Reshaping a nanobody against a Knr4/Smi1-like domain-containing protein

The target, a Knr4/Smi1-like domain-containing protein: MVRLLTVLGDPPMRYRNVVAWSRLERDLGVSLPAAYKEIVDGYTPVEVNGHLHLMHSATRRWNLAEKIRSTSEAWSQVEWDEDEFEGDPRESLGVSELRFGDADGLIPIASINRGETSFYAPKGRQGAGTLFVENGEGEFFEYSMGFAEWLWRWLNGEEVTGPGGAAYYPGPVALRDLPMTPDERPEVRYGPSRDV

The starting nanobody: EVQLVESGGGLVQPGGSLRLSCVGSGRILRASGAGWYRQAPGQEPEFLARIKLFGYTTYADSVKGRFTISRDLAKSTVYLQMDYLKPEDTAVYYCNARKRYRDWEAWGQGTQVTVSS

In silico complex, binder last:
Amino acid sequence: MVRLLTVLGDPPMRYRNVVAWSRLERDLGVSLPAAYKEIVDGYTPVEVNGHLHLMHSATRRWNLAEKIRSTSEAWSQVEWDEDEFEGDPRESLGVSELRFGDADGLIPIASINRGETSFYAPKGRQGAGTLFVENGEGEFFEYSMGFAEWLWRWLNGEEVTGPGGAAYYPGPVALRDLPMTPDERPEVRYGPSRDV
Amino acid sequence: EVQLVESGGGLVQPGGSLRLSCVGSGRILRASGAGWYRQAPGQEPEFLARIKLFGYTTYADSVKGRFTISRDLAKSTVYLQMDYLKPEDTAVYYCNARKRYRDWEAWGQGTQVTVSS
Repeated sequence: MVRLLTVLGDPPMRYRNVVAWSRLERDLGVSLPAAYKEIVDGYTPVEVNGHLHLMHSATRRWNLAEKIRSTSEAWSQVEWDEDEFEGDPRESLGVSELRFGDADGLIPIASINRGETSFYAPKGRQGAGTLFVENGEGEFFEYSMGFAEWLWRWLNGEEVTGPGGAAYYPGPVALRDLPMTPDERPEVRYGPSRDV
Repeated sequence: EVQLVESGGGLVQPGGSLRLSCVGSGRILRASGAGWYRQAPGQEPEFLARIKLFGYTTYADSVKGRFTISRDLAKSTVYLQMDYLKPEDTAVYYCNARKRYRDWEAWGQGTQVTVSS
């Protein structure tokens, strides 16, 4: 988190609501990582560098719980091969069924507006948790790191959304609040200058 | 072996519409990217449209605004709605499925679309 403050700036904290986390985590059956919750509480709902969308735990629009539920329902309709495939999350998680939206599977926690989805998998790394990114074409790529590290690497143009997916956006990180009404046109705000 | 089967082609007047369907055997159109291409005689294949699992779509400039790709994951089916058809849209239309980084593709055998008076 401290490192992210150097590129995101001070968090505006517009919509903080700690009660919403208790409800969401009860419904999921697992706690989400502290660093992820700090980013959500501080900066969201937001579009980062024009592409990465992060939802908020407590807002009526762009609500994280609603997004997790709807995304997990859609993903649960996909019929995955019973045979092993390269990058198969079931192998990494030590489970026989690929599940979405619960403690035994993949919890969608962020999306990129080009069709990628970032998942938190609580059982990965023997319960320490891991991340998967799915590229919109049925391919999963594991990143054995926490969300703050993943976001840092993504902001620095590192390959954390699958092969060939790295993109670097020079200059300060651009943060655009997601509109809470159809007529709202939030301005882009920028994090601190950085040497890149 | 995975098979993709296109249907819905035929003869149509200029300005008309057609809806192509592509049905996949097995799980291919339930867990992959999908797209449409066309090829007129003596020409190179032309990319038309692509759709990811959950809605991100890309279109060639030549058909943007006239063609719409969609899919039904439960039915293992991908569609191409073609509106305002022109004689230059006459071609064999092919369905394609792919997984980009696993370097895997499957193709159908095509369906003929003919636009003429």

The site combines acidic target loops, bearing Glu79, Asp81, Glu137 and Glu139, with nonpolar side chains such as Trp75, Trp80 and Phe141. Structures and binding changes alike come from computed predictions, not measurements. Numbering runs sequentially along each chain, without an antibody scheme. Every swap is in the binder, and each mutant is built on and compared with the baseline, the best design so far.

Is binding weaker or stronger with A31N+K52G? Ala31 in CDR1 rests against target Trp80, while Lys52 in CDR2 hydrogen-bonds to the target backbone at Arg114 and Asn135. Stronger, in the prediction, and both swaps enter the baseline. Asn31 still touches Trp80 and adds hydrogen bonds to target Asp81 and the Glu79 backbone. These may outweigh the contacts Gly52 gives up, though neither swap is tested alone.

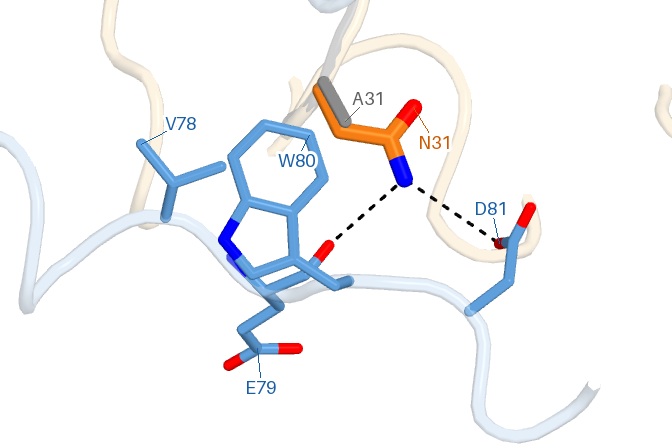
A31N, with the old side chain gray, the new one orange, and target Glu79, Trp80 and Asp81 blue. Dashes in these pictures mark polar contacts in a single prediction; the description keeps to bonds found in a majority of the models.

Does G33E+Y101A enhance affinity, reduce it or leave it alone? Gly33 grazes target Glu137, and Tyr101 in CDR3 lies against target Glu139, Phe141 and Pro163. Predicted affinity falls sharply. No reliable pose emerges, but a glutamate near Glu137 could be repelled.

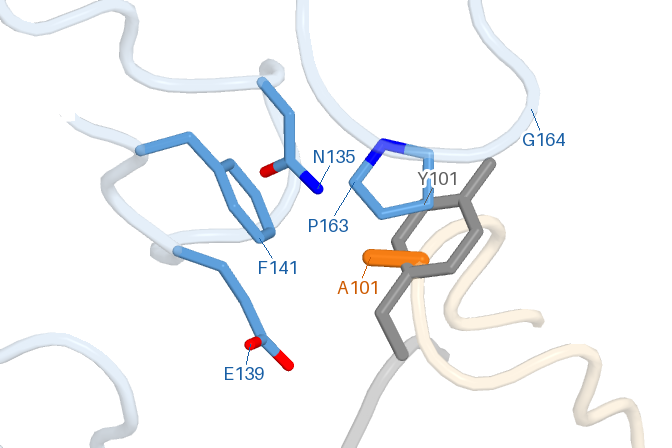
Y101A beside target Glu139, Phe141 and Pro163.

What is Y56E+R100N likely to do? Tyr56 in CDR2 covers target Asn113, Arg114 and Gly115, and the backbone of Arg100 bonds to target Glu139. It is expected to diminish binding greatly. The mutant cannot be placed with confidence; its added negative charge and lost positive charge may both suit this acidic site poorly.

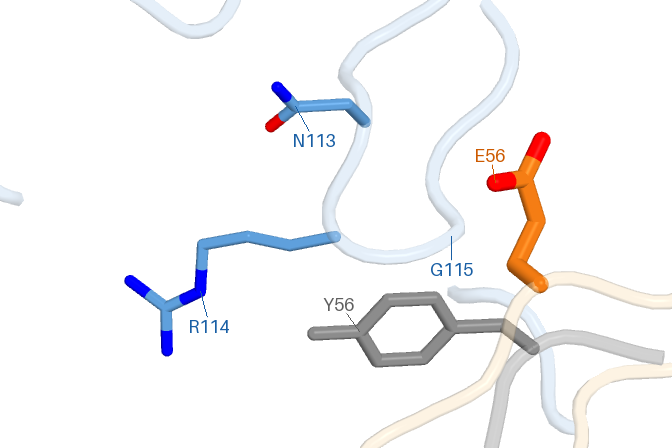
Y56E beside target Asn113, Arg114 and Gly115.

Weaker or stronger with N31R+R98H? Asn31 hydrogen-bonds to target Glu79 and Asp81, and Arg98 in CDR3 forms a salt bridge with target Glu137. Much weaker, by prediction, with no dependable pose. Arginine may be too bulky at 31, and a mostly neutral histidine is unlikely to preserve the bridge.

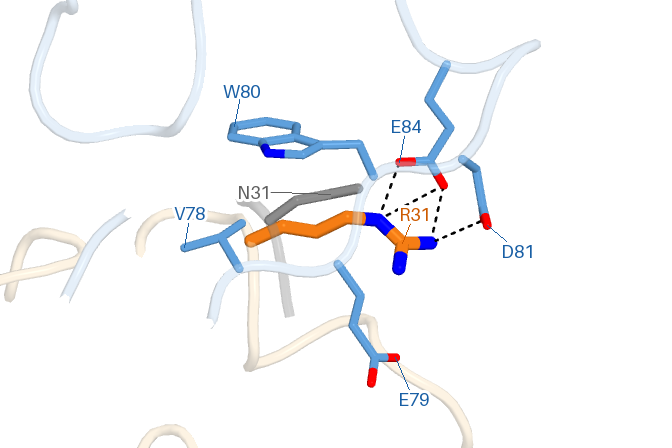
N31R beside target Glu79, Trp80 and Asp81.

Would you class R98P+Y101F as enhancing, reducing or neutral? Arg98 pairs with target Glu137, and Tyr101 hydrogen-bonds to the backbone of target Pro163. It is computed to be strongly reducing. The geometry is uncertain, but proline has no charge and may distort the loop, while phenylalanine lacks tyrosine's hydroxyl.

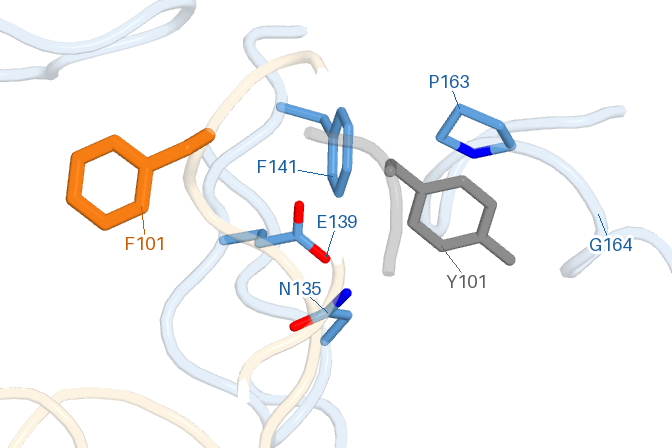
Y101F, overlaid on the baseline pose, beside target Glu139, Phe141 and Pro163.

How is binding likely to respond to R100E+Y101A? Both old residues hold target Glu139 through their backbones. The predicted loss is large. Those bonds survive and Ala101 still touches target Phe141 and Pro163, but binder Arg98 loses its bridge to target Glu137. Placing Glu100 among the target's glutamates is a plausible cause.

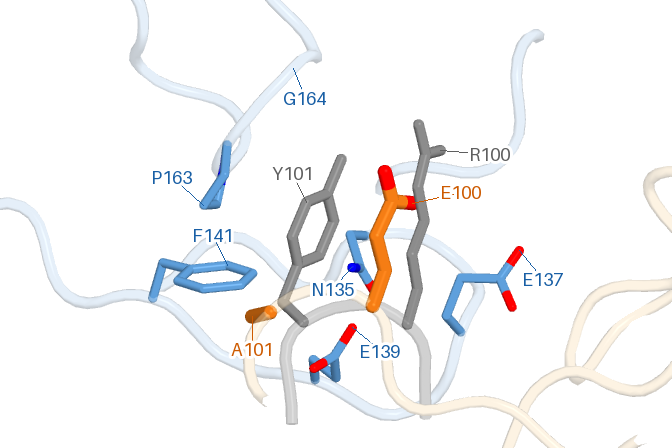
R100E+Y101A beside target Glu137, Glu139, Phe141 and Pro163.

Does R30L+Y56W make a weaker or a stronger binder? Arg30 in CDR1 forms a salt bridge with target Glu79, and Tyr56 lies along target Asn113 to Gly115. Weaker, as modelled. Trp56 reaches further, to target His53, Ser111 and Ile112, while Leu30 only brushes target Val78. The broader packing may not repay the lost bridge.

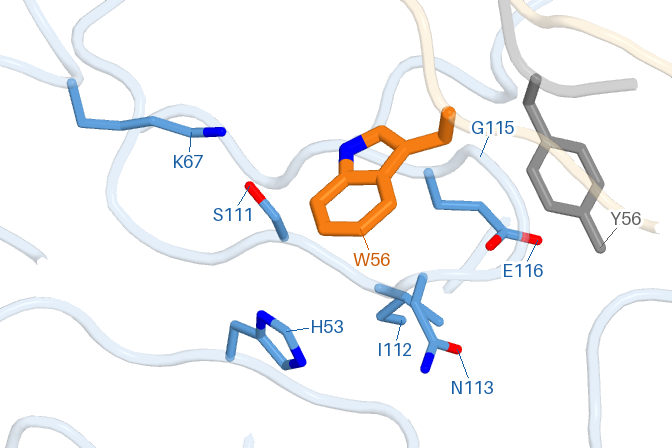
Y56W beside target His53, Ser111, Ile112, Asn113 and Gly115.

Is F54Y+Y56R favorable, unfavorable or neutral? Phe54 in CDR2 sits on target Ala74, Trp75 and Val78, and Tyr56 touches target Arg114 and its neighbors. It is very unfavorable for predicted affinity. Without a trustworthy pose, one can only suspect a hydroxyl crowding the nonpolar patch, or a positive charge too near Arg114.

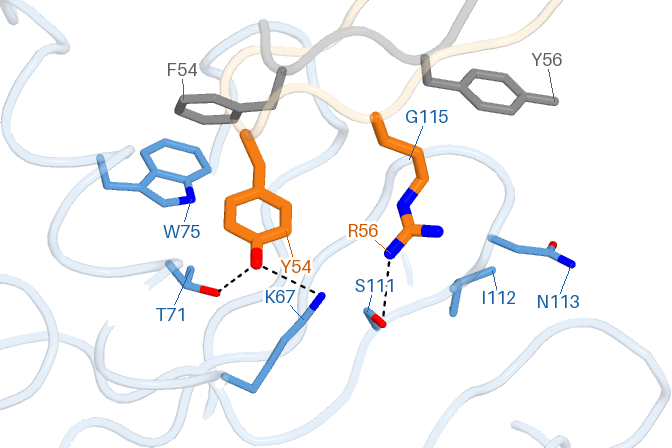
F54Y+Y56R beside target Lys67, Thr71, Trp75 and Asn113.

What should R30I+Y56K do to binding? Arg30 pairs with target Glu79, and Tyr56 rests on target Asn113 to Gly115. A steep drop is expected, and the binder's placement is unresolved. Isoleucine cannot make a salt bridge, and lysine may be a poor substitute for a flat ring.

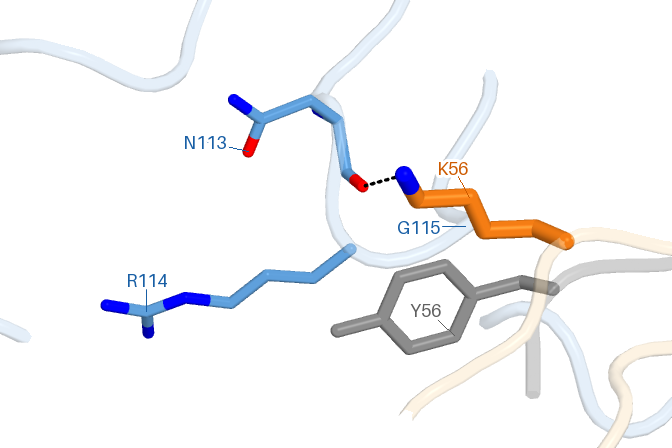
Y56K beside target Asn113, Arg114 and Gly115.

Weaker or stronger with R27V+G33K? In CDR1, Arg27 touches target Glu79 and bridges to Glu82, while Gly33 lies just within reach of target Glu137. Far weaker, the prediction says, with no credible pose. Lysine might seem to suit Glu137, but it may not fit where glycine does, and valine gives up a charge.

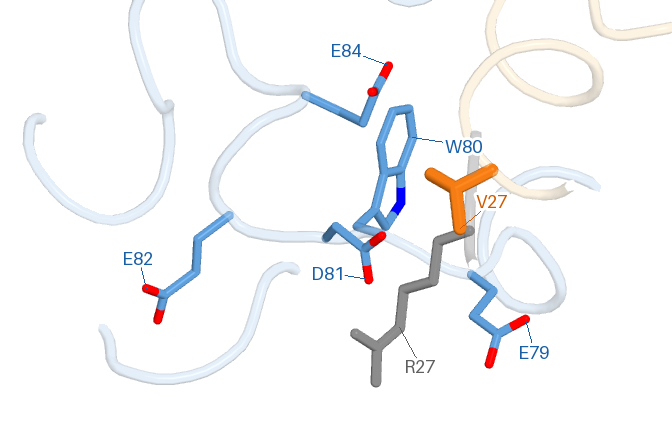
R27V beside target Glu79, Asp81 and Glu82.

Does F54L+Y101A raise affinity, lower it or do neither? Phe54 contacts target Ala74, Trp75 and Val78, and Tyr101 contacts target Glu139, Phe141 and Pro163. Predicted affinity rises, and this mutant becomes the baseline. Leu54 keeps Ala74 and Trp75, while binder Leu53 takes over Val78. Ala101 retains the backbone bond to Glu139 and still meets Phe141 and Pro163. Neither ring seems essential, which suggests that the earlier losses with Y101A owed more to its partners, G33E and R100E.

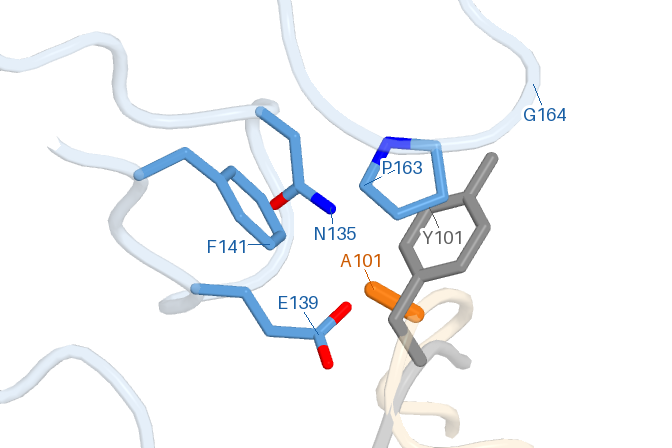
Y101A with target Asn135, Glu139, Phe141 and Pro163.

What is the likely effect of S32Y+R100Y? Ser32 in CDR1 skims target Glu137, and the Arg100 backbone bonds to target Glu137 and Glu139. Computed binding is greatly diminished. No clear pose shows why, though added bulk and lost positive charge are both candidates.

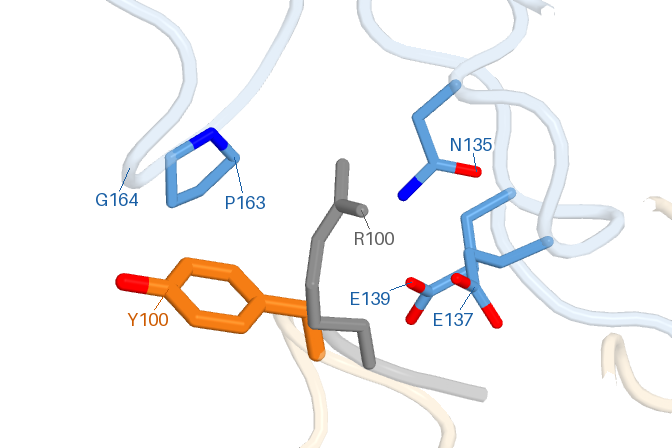
R100Y beside target Asn135, Glu137 and Glu139.

Is the binder weaker or stronger with R102S+D103G? In CDR3, Arg102 bonds to target Glu139 through its backbone, and Asp103 has no lasting target contact. Stronger, as predicted, so both swaps join the baseline. Ser102 keeps the backbone bond and adds one from its side chain to Glu139. Gly103 makes no steady contact either, but removing an acid may offset the arginine's lost charge.

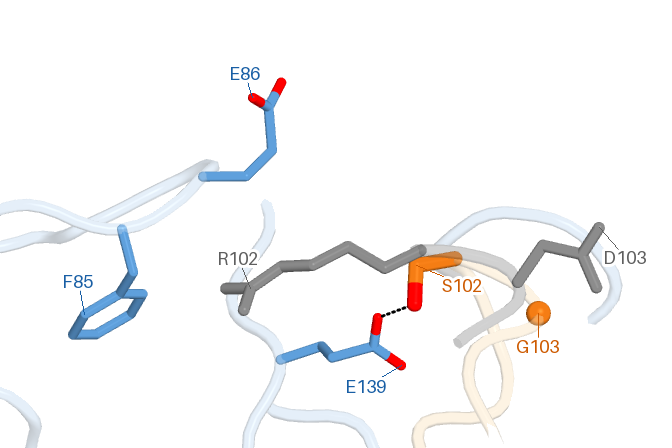
R102S+D103G beside target Phe85, Glu86 and Glu139.

Is R30Y+S32K enhancing, reducing or neutral? Arg30 bridges to target Glu79, and Ser32 scarcely meets target Glu137. It reduces modelled affinity. Tyr30 leans on target Glu79 and Trp80, and Lys32 bridges to target Asp81, but binder Arg27 and Asn31 each lose a contact with Glu79. The new bridge apparently cannot replace the hold on that glutamate.

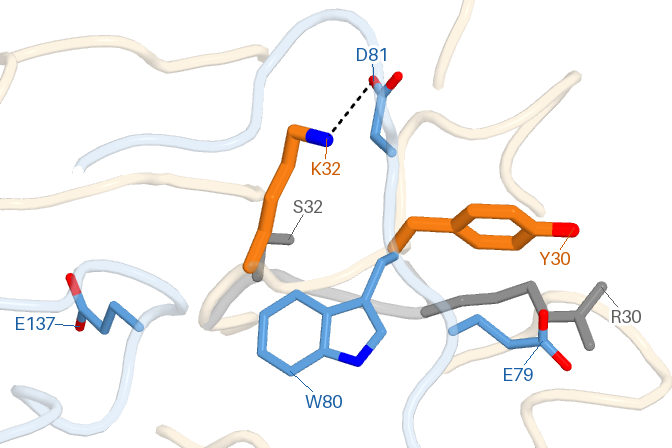
R30Y+S32K beside target Glu79, Trp80, Asp81 and Glu137.

What might R27H+R100L do to binding? Arg27 now bridges to target Glu79, and the Arg100 backbone bonds to target Glu137 and Glu139. A large loss is predicted. His27 hydrogen-bonds to Glu79, Leu100 keeps the backbone bonds, and binder framework Leu73 loses contact with target Gln77. These modest changes hardly explain so large a drop; shedding two positive charges near an acidic surface may.

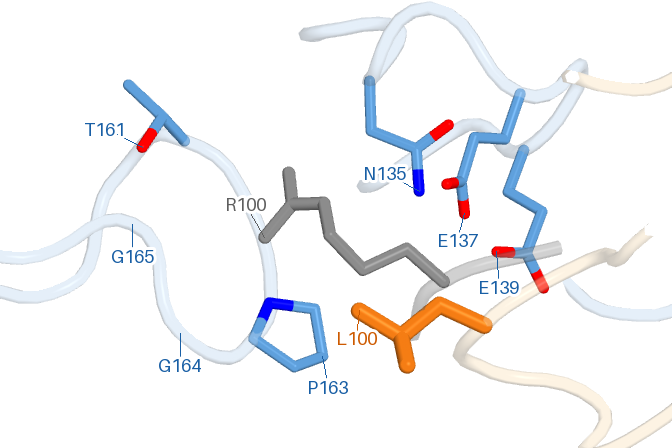
R100L beside target Glu137, Glu139 and Pro163.

Weaker or stronger with N31Q+R98H? Asn31 touches target Trp80 and bonds to the Glu79 backbone, while Arg98 bridges to target Glu137. Weaker, by prediction. Gln31 keeps those contacts and adds a hydrogen bond to target Asp81, while His98 hydrogen-bonds to Glu137. Giving up the salt bridge may be the cost, along with packing lost by binder Arg30 and Leu73.

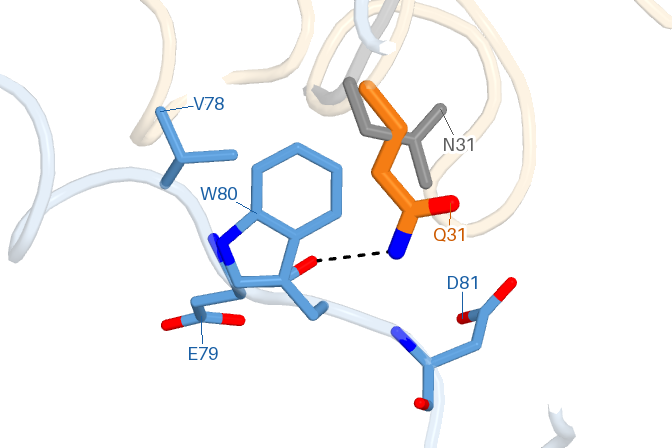
N31Q beside target Glu79, Trp80 and Asp81.

The best design carries A31N+K52G+F54L+Y101A+R102S+D103G and has a confidently modelled interface, with far better predicted binding than the start: EVQLVESGGGLVQPGGSLRLSCVGSGRILRNSGAGWYRQAPGQEPEFLARIGLLGYTTYADSVKGRFTISRDLAKSTVYLQMDYLKPEDTAVYYCNARKRASGWEAWGQGTQVTVSS

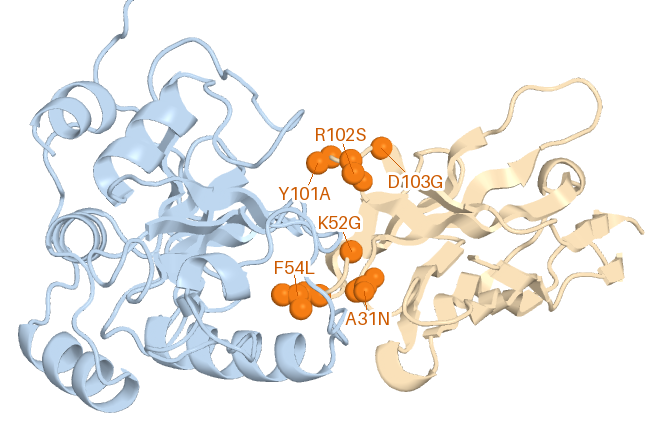
The final complex, with the target pale blue, the binder pale orange and the side chains that differ from the start as orange spheres.

What does this target want from a binder? The predictions favor arginines at binder positions 27 and 30 for target Glu79, at 98 for target Glu137, and at 100 nearby. Every mutant replacing one of them fares worse, although each also carries a second swap. They also favor asparagine at 31, accompanied by glycine at 52, to bond to the target's Glu79 backbone, along with leucines at 53 and 54 against target Trp75 and tyrosine at 56 against target Gly115.

Binder positions 100 to 102 grip target Glu139 through their backbones, and small side chains, alanine at 101 and serine at 102, are enough there. The changes to avoid, judging from paired swaps, are an acid at 100, charged residues at 33 or 56, bulky ones at 32, and trading the salt bridges to target Glu79 and Glu137 for extra packing.